# Substitutions in a minibinder against a cyclic nucleotide-binding domain-containing protein

The target is a cyclic nucleotide-binding domain-containing protein from Alphaproteobacteria.

Target sequence: MPAPPRMNMLERDATLLWRTPLFSEIDPAQLKMLVFAAERRRLRPGQLLVRKEEVSHAAFVIIAGSVQVEVTGGSAIRHLKLGPGAIIGELALLTGKPSPVSIMAAEPLEVLKLTRELVERFISEFPEIGERMLHAWQRRVERSFADMRQMEALLRNREPAASGGASDNKSQNILHRNTKPA

Starting binder sequence: MKEELLKYLEKNKSASDDVYIFLTELVEKGNFKKIRKIYKYFEEKKKEGAKPKEILSYLYDVIMEEDD

Computed backbone of the complex, before any changes:
């Protein structure tokens, strides 16, 4: 006897949200309520989830399948693929700004659409969740900053020496203070 | 090299899926000047005490700027 599909889907989807850093500090029962309220969307391979410069006011959690990032000019980026548990559009959700990239389904895709209105209502009803989500967002920003810092350091070492042999420079850990002339 | 940067991003993608996507696109297109600009924005706004939401909003603005 198969269990009702909606019950199994809610449990699976709440587990996927719980795995993301953004929702990892939220009780599963509350996550199931968010999952139940969210719009579920299905896309075929090649369909766009988000078009560059599109205003969505939403984040999307991948619950089945995967997406590819479309490079400017319409080509999909084949090496960047995000699967179940990834969350797309946190910046759009937080800022309300258009998407800087196009994102398409790489295979049959199922996502949960978390609109700004839904998330704000959820936090309003459960203020302690809002605090946990804010802390999770703070940690994600700090991690993103660390990634960008490392990226800049790698670029500086590669660019000045055409990437030959300069990677052992201890200054990689301390960014050069040399400001660009204007 | 581009490949080296892409390997780094993939190993560290758990930080934020949006940031991972944006940085990967910039690396693929060779827009390293913008990556440095994004880092500079983060440093300045963090030193000013900007809140995480404000920092992310500035990140978006820099990402969407045309280079030049």
């Amino acid at each position: 006897m198969p269990a009702p599909p909606r019950m199994n889907m809610l449990e699976r989807d709440a587990t996927l949200l719980w795995r993301t850093p953004l929702f990892s500090e939220i009780d599963p029962a509350q996550l199931k309520m968010l999952v139940f309220a969210a719009e579920r969307r299905r896309l075929r391979p090649g369909q766009l989830l988000v078009r560059k410069e599109e205003v969505s006011h939403a984040a999307f959690v991948i619950i089945a399948g995967s997406v590819q990032v479309e490079v400017t000019g319409g080509s999909a980026i084949r090496h960047l693929k995000l699967g179940p548990g990834a969350i797309i559009g946190e910046l759009a959700l937080l800022t309300g700004k258009p998407s800087p990239v196009s994102i398409m389904a790489a295979e049959p895709l199922e996502v949960l659409k978390l609109t700004r209105e839904l998330v704000e209502r959820f936090i309003s009803e459960f203020p302690e969740i809002g605090e946990r989500m804010l802390h999770a967002w703070q940690r994600r920003v700090e991690r993103s900053f660390a990634d960008m810092r490392q990226m800049e350091a790698l670029l500086r070492n590669r660019e000045p020496a055409a990437s030959g042999g300069a990677s052992d420079n201890k200054s990689q850990n301390i960014l050069h203070r040399n400001t660009k002339p204007a | 090299m581009k490949e080296e940067l892409l390997k780094y991003l993939e190993k560290n993608k758990s930080a934020s899926d949006d940031v991972y996507i944006f940085l990967t696109e910039l690396v693929e297109k060779g827009n390293f000047k913008k990556i440095r600009k994004i880092y500079k924005y983060f440093e300045e706004k963090k030193k000013e005490g900007a809140k995480p939401k404000e920092i992310l909003s500035y990140l978006y603005d820099v990402i969407m700027e045309e280079d030049d």

All structures and outcomes here come from computation, and none has been measured in an experiment.

1. If isoleucine is introduced in place of Glu25, binding is predicted to improve greatly over the starting design, our initial reference. On the binder's second helix, the glutamate only grazes target Val71, Thr72 and Val101, whereas isoleucine settles against Val71. The likely explanation is that a valine-rich surface suits a hydrocarbon better than a carboxylate, which is costly to take out of water. Elsewhere, binder Arg36 gains a salt bridge to target Glu152. This variant becomes the reference.

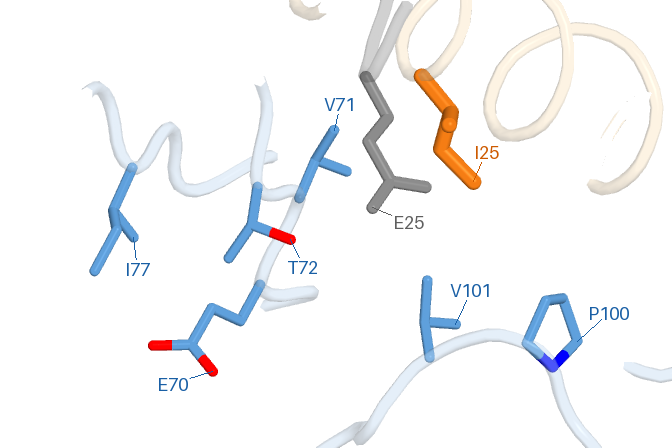
Isoleucine in place of Glu25, with the old side chain gray, the new one orange, and target residues including Val71, Thr72 and Val101 blue. Only one of the repeated predictions is pictured each time, with dashes for its possible hydrogen bonds; the text goes by what most predictions agree on, which may be fewer bonds.

2. Benchmarked against the reference, the variant with glutamate in place of Tyr20 and leucine in place of both Phe32 and Arg36 ranks far lower for predicted binding. Binder Tyr20 lies against target Leu80 and Leu82, and glutamate gives up that packing. On the third helix, neither leucine holds a lasting contact, so the binder loses the ring on target Leu155 and the salt bridges to Glu152 and Glu159. Any of these losses could matter, and the reference stays.

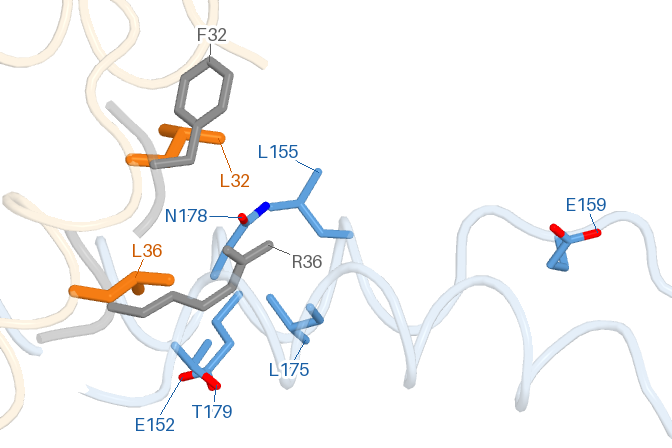
Leucine in place of both Arg36 and Phe32, shown with target Glu152, Leu155 and Glu159.

3. Carrying tyrosine in place of Asp17 and phenylalanine in place of Ile35, the binder is expected to bind much like the reference. At the start of the second helix, tyrosine exchanges a hydrogen bond to the backbone of target Ile87 for wider packing over Leu82, Ala86 and Ile87. The phenylalanine keeps target Met151, leaves Leu155 and reaches Met148 and Glu152. These may be even trades, or the substitutions may offset each other. Neither is kept.

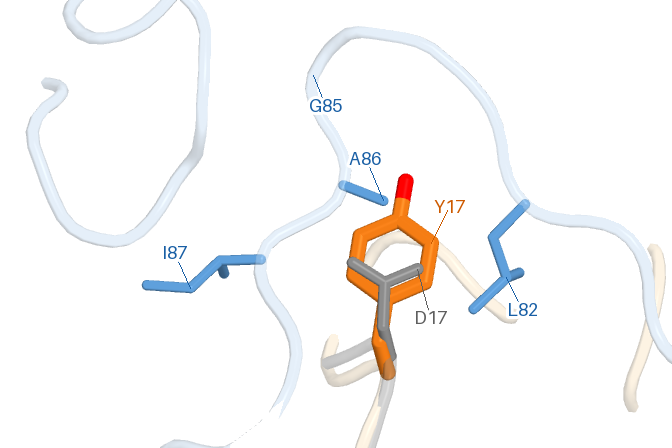
Tyrosine in place of Asp17, shown with target Leu82, Ala86 and Ile87.

4. Against the reference, glutamate in place of Met1, asparagine in place of Tyr8 and isoleucine in place of Lys53 are predicted to leave binding about unchanged. The binder's first residue keeps target Arg158 but loses Leu155. On the first helix, Tyr8 spans target Asp147, Gln150 and Met151, while the shorter asparagine reaches only Gln150. On the fourth, isoleucine removes a positive charge near target Arg116 and adds packing against Trp137. Gains and losses plausibly cancel, and the reference stands.

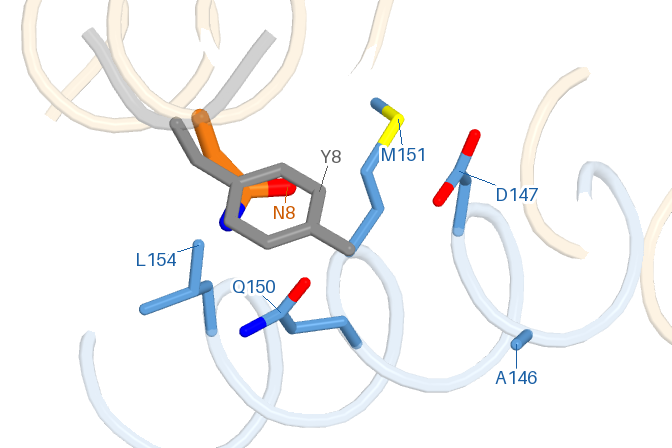
Asparagine in place of Tyr8, shown with target Asp147, Gln150 and Met151.

5. If the binder takes arginine in place of Asn12 and phenylalanine in place of Tyr60, binding is predicted to weaken. The contacts do not explain this well. Arginine turns a marginal contact with target Asp147 into a salt bridge, and phenylalanine, on the fourth helix, meets target Leu91, Lys97 and Pro98 just as tyrosine does. Binder Ile35 and Lys46 do lose their packing against target Leu155 and Phe145, respectively. Both substitutions are dropped.

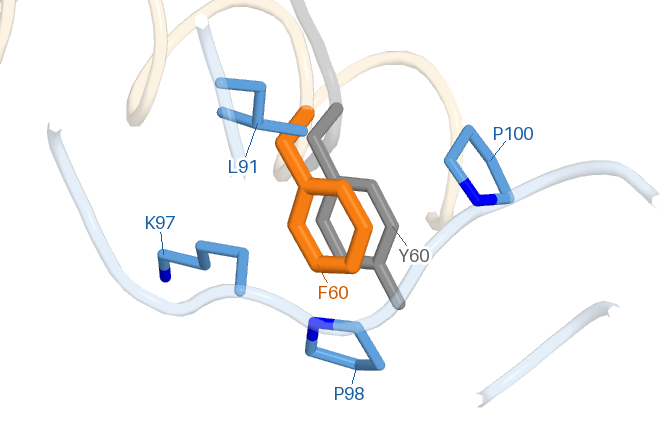
Phenylalanine in place of Tyr60, shown with target Leu91, Lys97, Pro98 and Pro100.

6. Benchmarked against the reference, the variant with arginine in place of Tyr8, threonine in place of Val19 and tyrosine in place of Ile55 ranks about equally for predicted binding. Like asparagine in step 4, arginine hydrogen-bonds to target Gln150 and lets go of Asp147 and Met151. Binder Val19 has little contact to lose, and position 55 rests on target Val141 with either side chain. The binder's Tyr8 therefore looks replaceable, but nothing is carried forward.

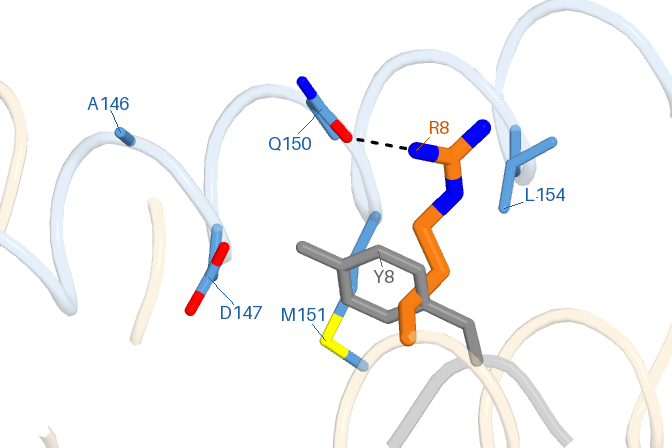
Arginine in place of Tyr8, shown with target Asp147, Gln150 and Met151.

7. Carrying glutamine in place of Leu9, threonine in place of Ile21 and lysine in place of Leu56, the binder is predicted to bind far worse than the reference. It cannot be placed reliably on the target, so its new contacts are unknown. In the reference, Leu9 meets target Met151, Ile21 meets target Val69, Leu82 and Val101, and Leu56 meets target Glu90, Leu91 and Trp137. Polar groups probably suit these largely nonpolar patches poorly, and might also disturb the binder's fold. The set is discarded.

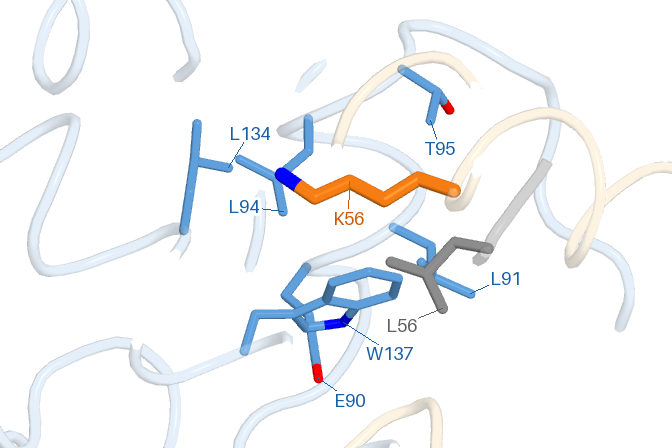
Lysine in place of Leu56, shown with target Glu90, Leu91, Leu94 and Trp137.

8. Against the reference, glycine in place of Pro52 and phenylalanine in place of Tyr60 are predicted to make a poorer binder. In the fourth helix, glycine swaps proline's packing against target Trp137 for a backbone hydrogen bond to Gln138, and may loosen the chain. Phenylalanine retains the tyrosine's partners and adds target Pro100. Since step 5 shares this substitution and also falls behind, the missing hydroxyl is a suspect, although neither step isolates it. The reference is unchanged.

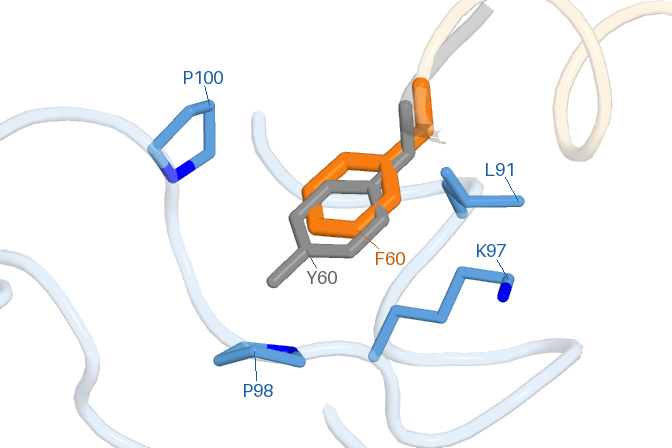
Phenylalanine in place of Tyr60, beside target Leu91, Lys97, Pro98 and Pro100.

9. If phenylalanine is introduced in place of Leu6 and glycine in place of Ala15, binding is predicted to improve. On the first helix, leucine hardly reaches target Arg78, while phenylalanine lies against it, a pairing that often suits aromatic rings. Glycine makes as little contact as alanine, but may let its loop adjust: binder Asp17 gains a salt bridge to target Arg140, and the backbone of binder Ser16 bonds to target Ser144. The credit cannot be divided, and both substitutions enter the new reference.

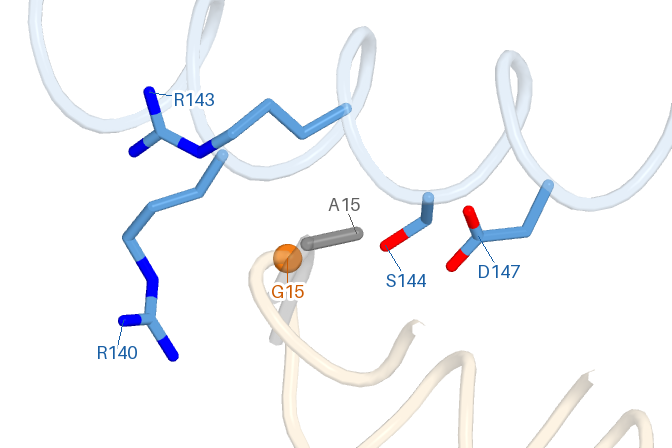
Glycine in place of Ala15, shown with target Arg140, Arg143, Ser144 and Asp147.

10. Benchmarked against the reference, the variant with valine in place of Asp17 ranks lower for predicted binding. Aspartate touches target Ala86, hydrogen-bonds to the Ile87 backbone and pairs with Arg140. Valine offers only packing against target Leu82, which binder Tyr20 now leaves. That seems too little to repay the lost polar contacts, whereas the larger tyrosine in step 3 covers more surface, albeit in a different background. Aspartate stays.

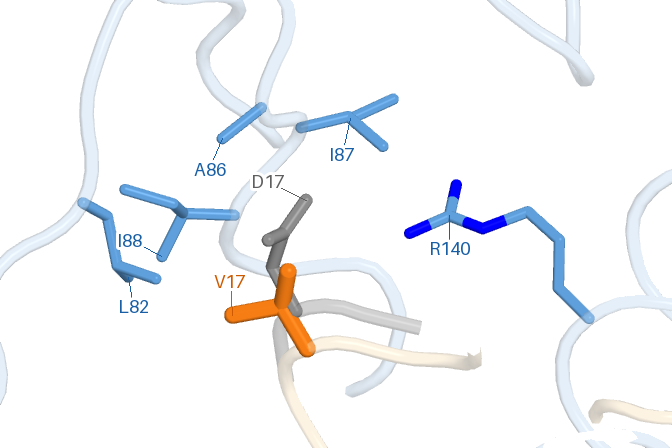
Valine in place of Asp17, shown with target Leu82, Ala86, Ile87 and Arg140.

11. Carrying alanine in place of Ser16, asparagine in place of Asp17 and histidine in place of Leu59, the binder is expected to bind far worse than the reference. Alanine cannot make serine's side-chain hydrogen bond to target Glu90. Asparagine preserves the bond to target Ile87 but lacks the charge for a salt bridge with Arg140. On the fourth helix, histidine loses leucine's packing against target Phe145 and only brushes Met148. The damage may be cumulative, and none of these is kept.

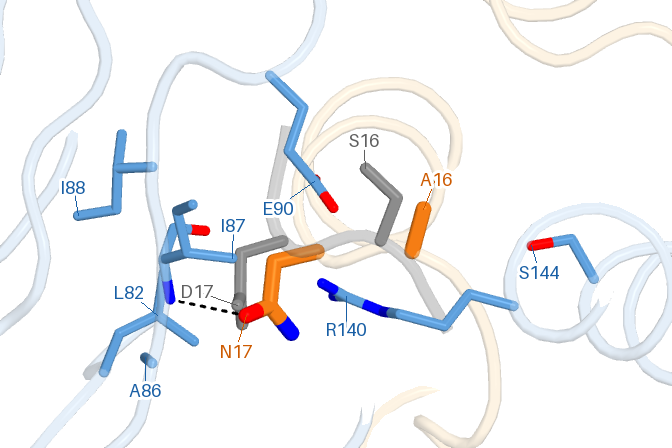
Asparagine in place of Asp17 and alanine in place of Ser16, shown with target Ile87, Glu90, Arg140 and Ser144.

12. Against the reference, isoleucine in place of Ser14 and phenylalanine in place of Ser16 are predicted to give a poorer binder. Both loop residues trade hydrogen bonds for packing. Isoleucine gives up a backbone bond to target Arg143 and meets Ser144 and Asp147, while phenylalanine spreads over target Glu90, Trp137, Arg140 and Val141. Salt bridges from binder Glu3 to target Arg78 and from binder Asp17 to target Arg140 also disappear. The blame cannot be assigned to either substitution alone, and the reference holds.

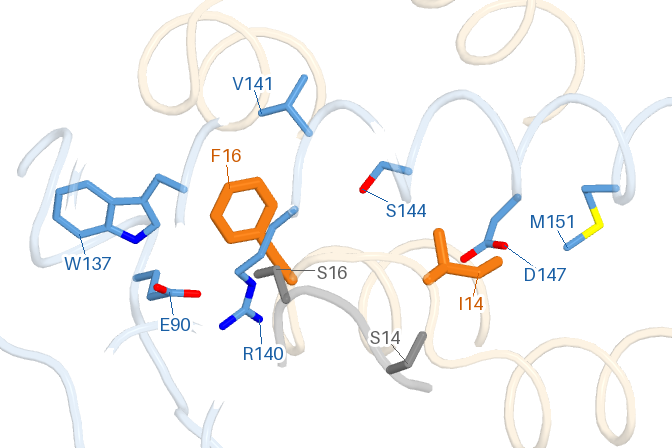
Phenylalanine in place of Ser16 and isoleucine in place of Ser14, shown with target Glu90, Trp137, Arg140, Ser144 and Asp147.

13. If methionine is introduced in place of Ile25, predicted binding stays about the same. Isoleucine in the reference contacts target Val71 and Val101, and methionine keeps both while extending to Pro100. Taken with step 1, this suggests that being nonpolar matters more here than exact shape. Isoleucine is retained.

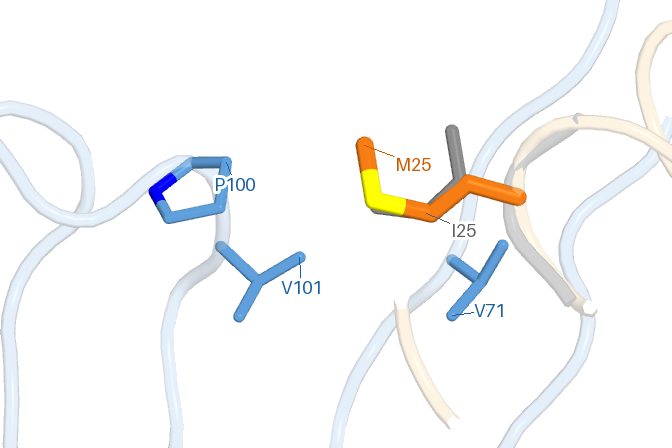
Methionine in place of Ile25, shown with target Val71, Pro100 and Val101.

14. Benchmarked against the reference, the variant with glutamine in place of Phe6, tryptophan in place of Tyr20 and aspartate in place of Phe42 ranks lower for predicted binding. Glutamine loses the packing against target Arg78, while tryptophan covers target Leu80 and Leu82 as tyrosine does. On the third helix, aspartate keeps target Phe145, leaves Glu142 and forms a salt bridge with Arg149. Removing the binder's rings at positions 6 and 42 may cost more than that bridge returns. The variant is set aside.

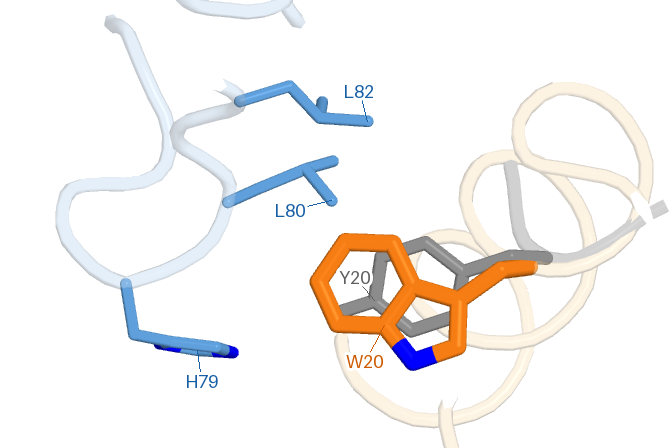
Tryptophan in place of Tyr20, shown with target His79, Leu80 and Leu82.

15. Carrying tyrosine in place of Phe32, the binder is predicted to bind like the reference. Either ring on the third helix rests against target Leu155, and the added hydroxyl finds no partner on the target. The shared ring apparently supplies the contact, and phenylalanine stays.

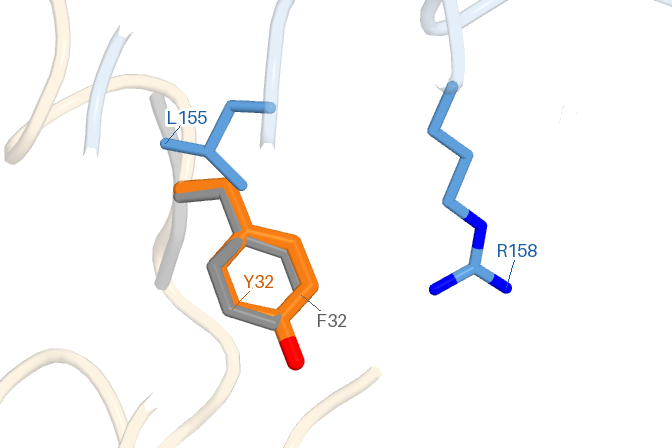
Tyrosine in place of Phe32, shown with target Leu155 and Arg158.

16. Against the reference, phenylalanine in place of both Tyr8 and Ser16, with leucine in place of Phe22, is predicted to make a better binder. Binder Phe8 adds target Asp147 and Met151 to the tyrosine's contacts with Gln150 and Leu154. Binder Phe16 exchanges serine's hydrogen bonds for packing against target Glu90 and Arg140. On the second helix, the smaller Leu22 keeps target Pro100 and releases Leu91, which binder Asp18 now touches. Phe16 also appears in the losing step 12, so its value may depend on its companions, or they may supply the gain. All three join the reference.

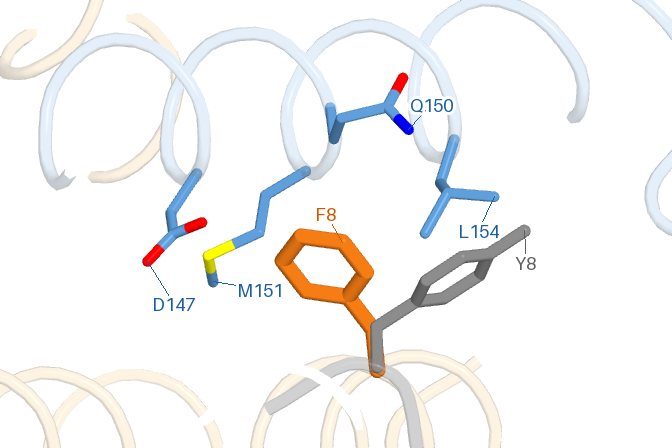
Phenylalanine in place of Tyr8, shown with target Asp147, Gln150, Met151 and Leu154.

17. If the binder takes arginine in place of Asn12 and tyrosine in place of Phe32, binding is expected to stay about the same. Arginine again forms the salt bridge to target Asp147 that asparagine cannot, and tyrosine again preserves the contact with target Leu155. The bridge accompanies no improvement here or in step 5, perhaps because it barely repays the cost of immobilizing and desolvating a long charged side chain. Neither substitution is adopted.

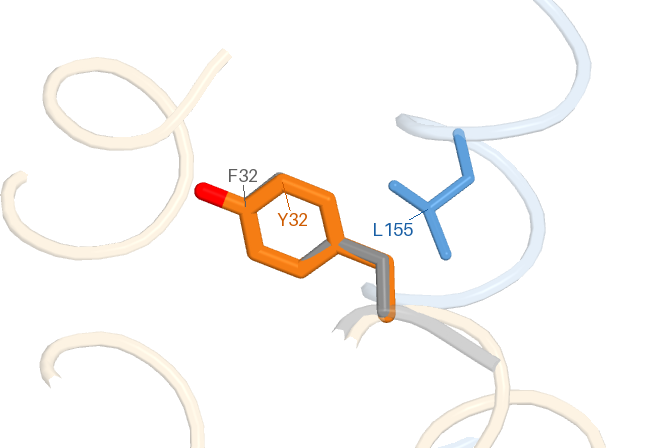
Tyrosine in place of Phe32, beside target Leu155.

18. Benchmarked against the reference, the variant with tryptophan in place of Met64 ranks lower for predicted binding. Both side chains, near the end of the fourth helix, sit against target Pro100, so the larger ring gains no new partner. Among several shifts elsewhere, binder Ile25 loses its own contact with that proline. Crowding is a possible cause, though the contacts do not settle it. Methionine stays.

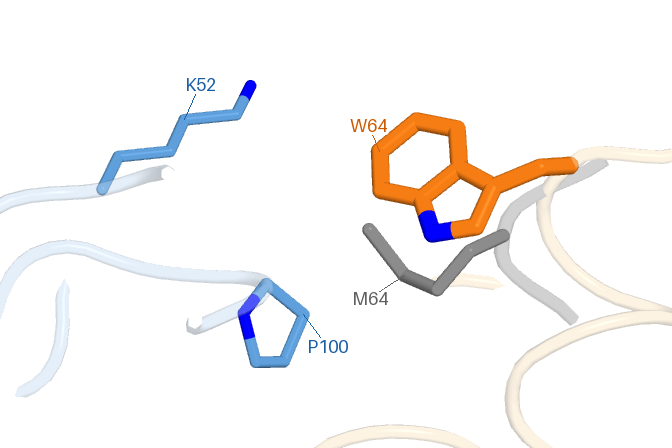
Tryptophan in place of Met64, shown with target Lys52 and Pro100.

The best design overall is the reference from step 16, which carries Ile25 from step 1, Phe6 and Gly15 from step 9, and Phe8, Phe16 and Leu22. It ranks far above the start for predicted binding, and its interface is modelled with confidence.

Final binder sequence: MKEELFKFLEKNKSGFDDVYILLTILVEKGNFKKIRKIYKYFEEKKKEGAKPKEILSYLYDVIMEEDD

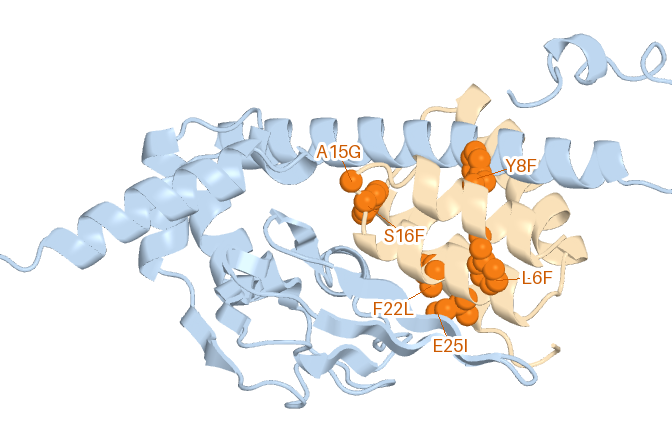
The whole final complex, with the target pale blue, the binder pale orange and the side chains that differ from the start as orange spheres.

For this target, the predictions most clearly favor a nonpolar side chain at binder position 25, facing target Val71, Pro100 and Val101, where isoleucine and methionine serve about equally. They also favor keeping the wider hydrophobic surface: binder Tyr20 on target Leu80 and Leu82, binder Ile21 on target Val101, binder Leu56 on target Leu91, and rings at binder positions 32 and 42 on target Leu155 and Phe145. The evidence for these comes mostly from combined substitutions, as it does for glycine at binder position 15, leucine at 22, and phenylalanine at 6, 8 and 16.

Among polar contacts, the favored design keeps binder Asp17 bonded to the backbone of target Ile87, binder Arg36 paired with target Glu152 and Glu159, and binder Tyr60 bonded to the backbone of target Pro98. Binder Asp18 holds the target backbone from Gly89 to Leu91, although no step tests it.

The predictions argue against polar or charged replacements across the hydrophobic surface, valine at binder position 17, tryptophan at 64 and, less certainly, phenylalanine at 60. They give no support to adding a salt bridge for its own sake, since the variants that add one at binder position 12 or 42 do no better than their references.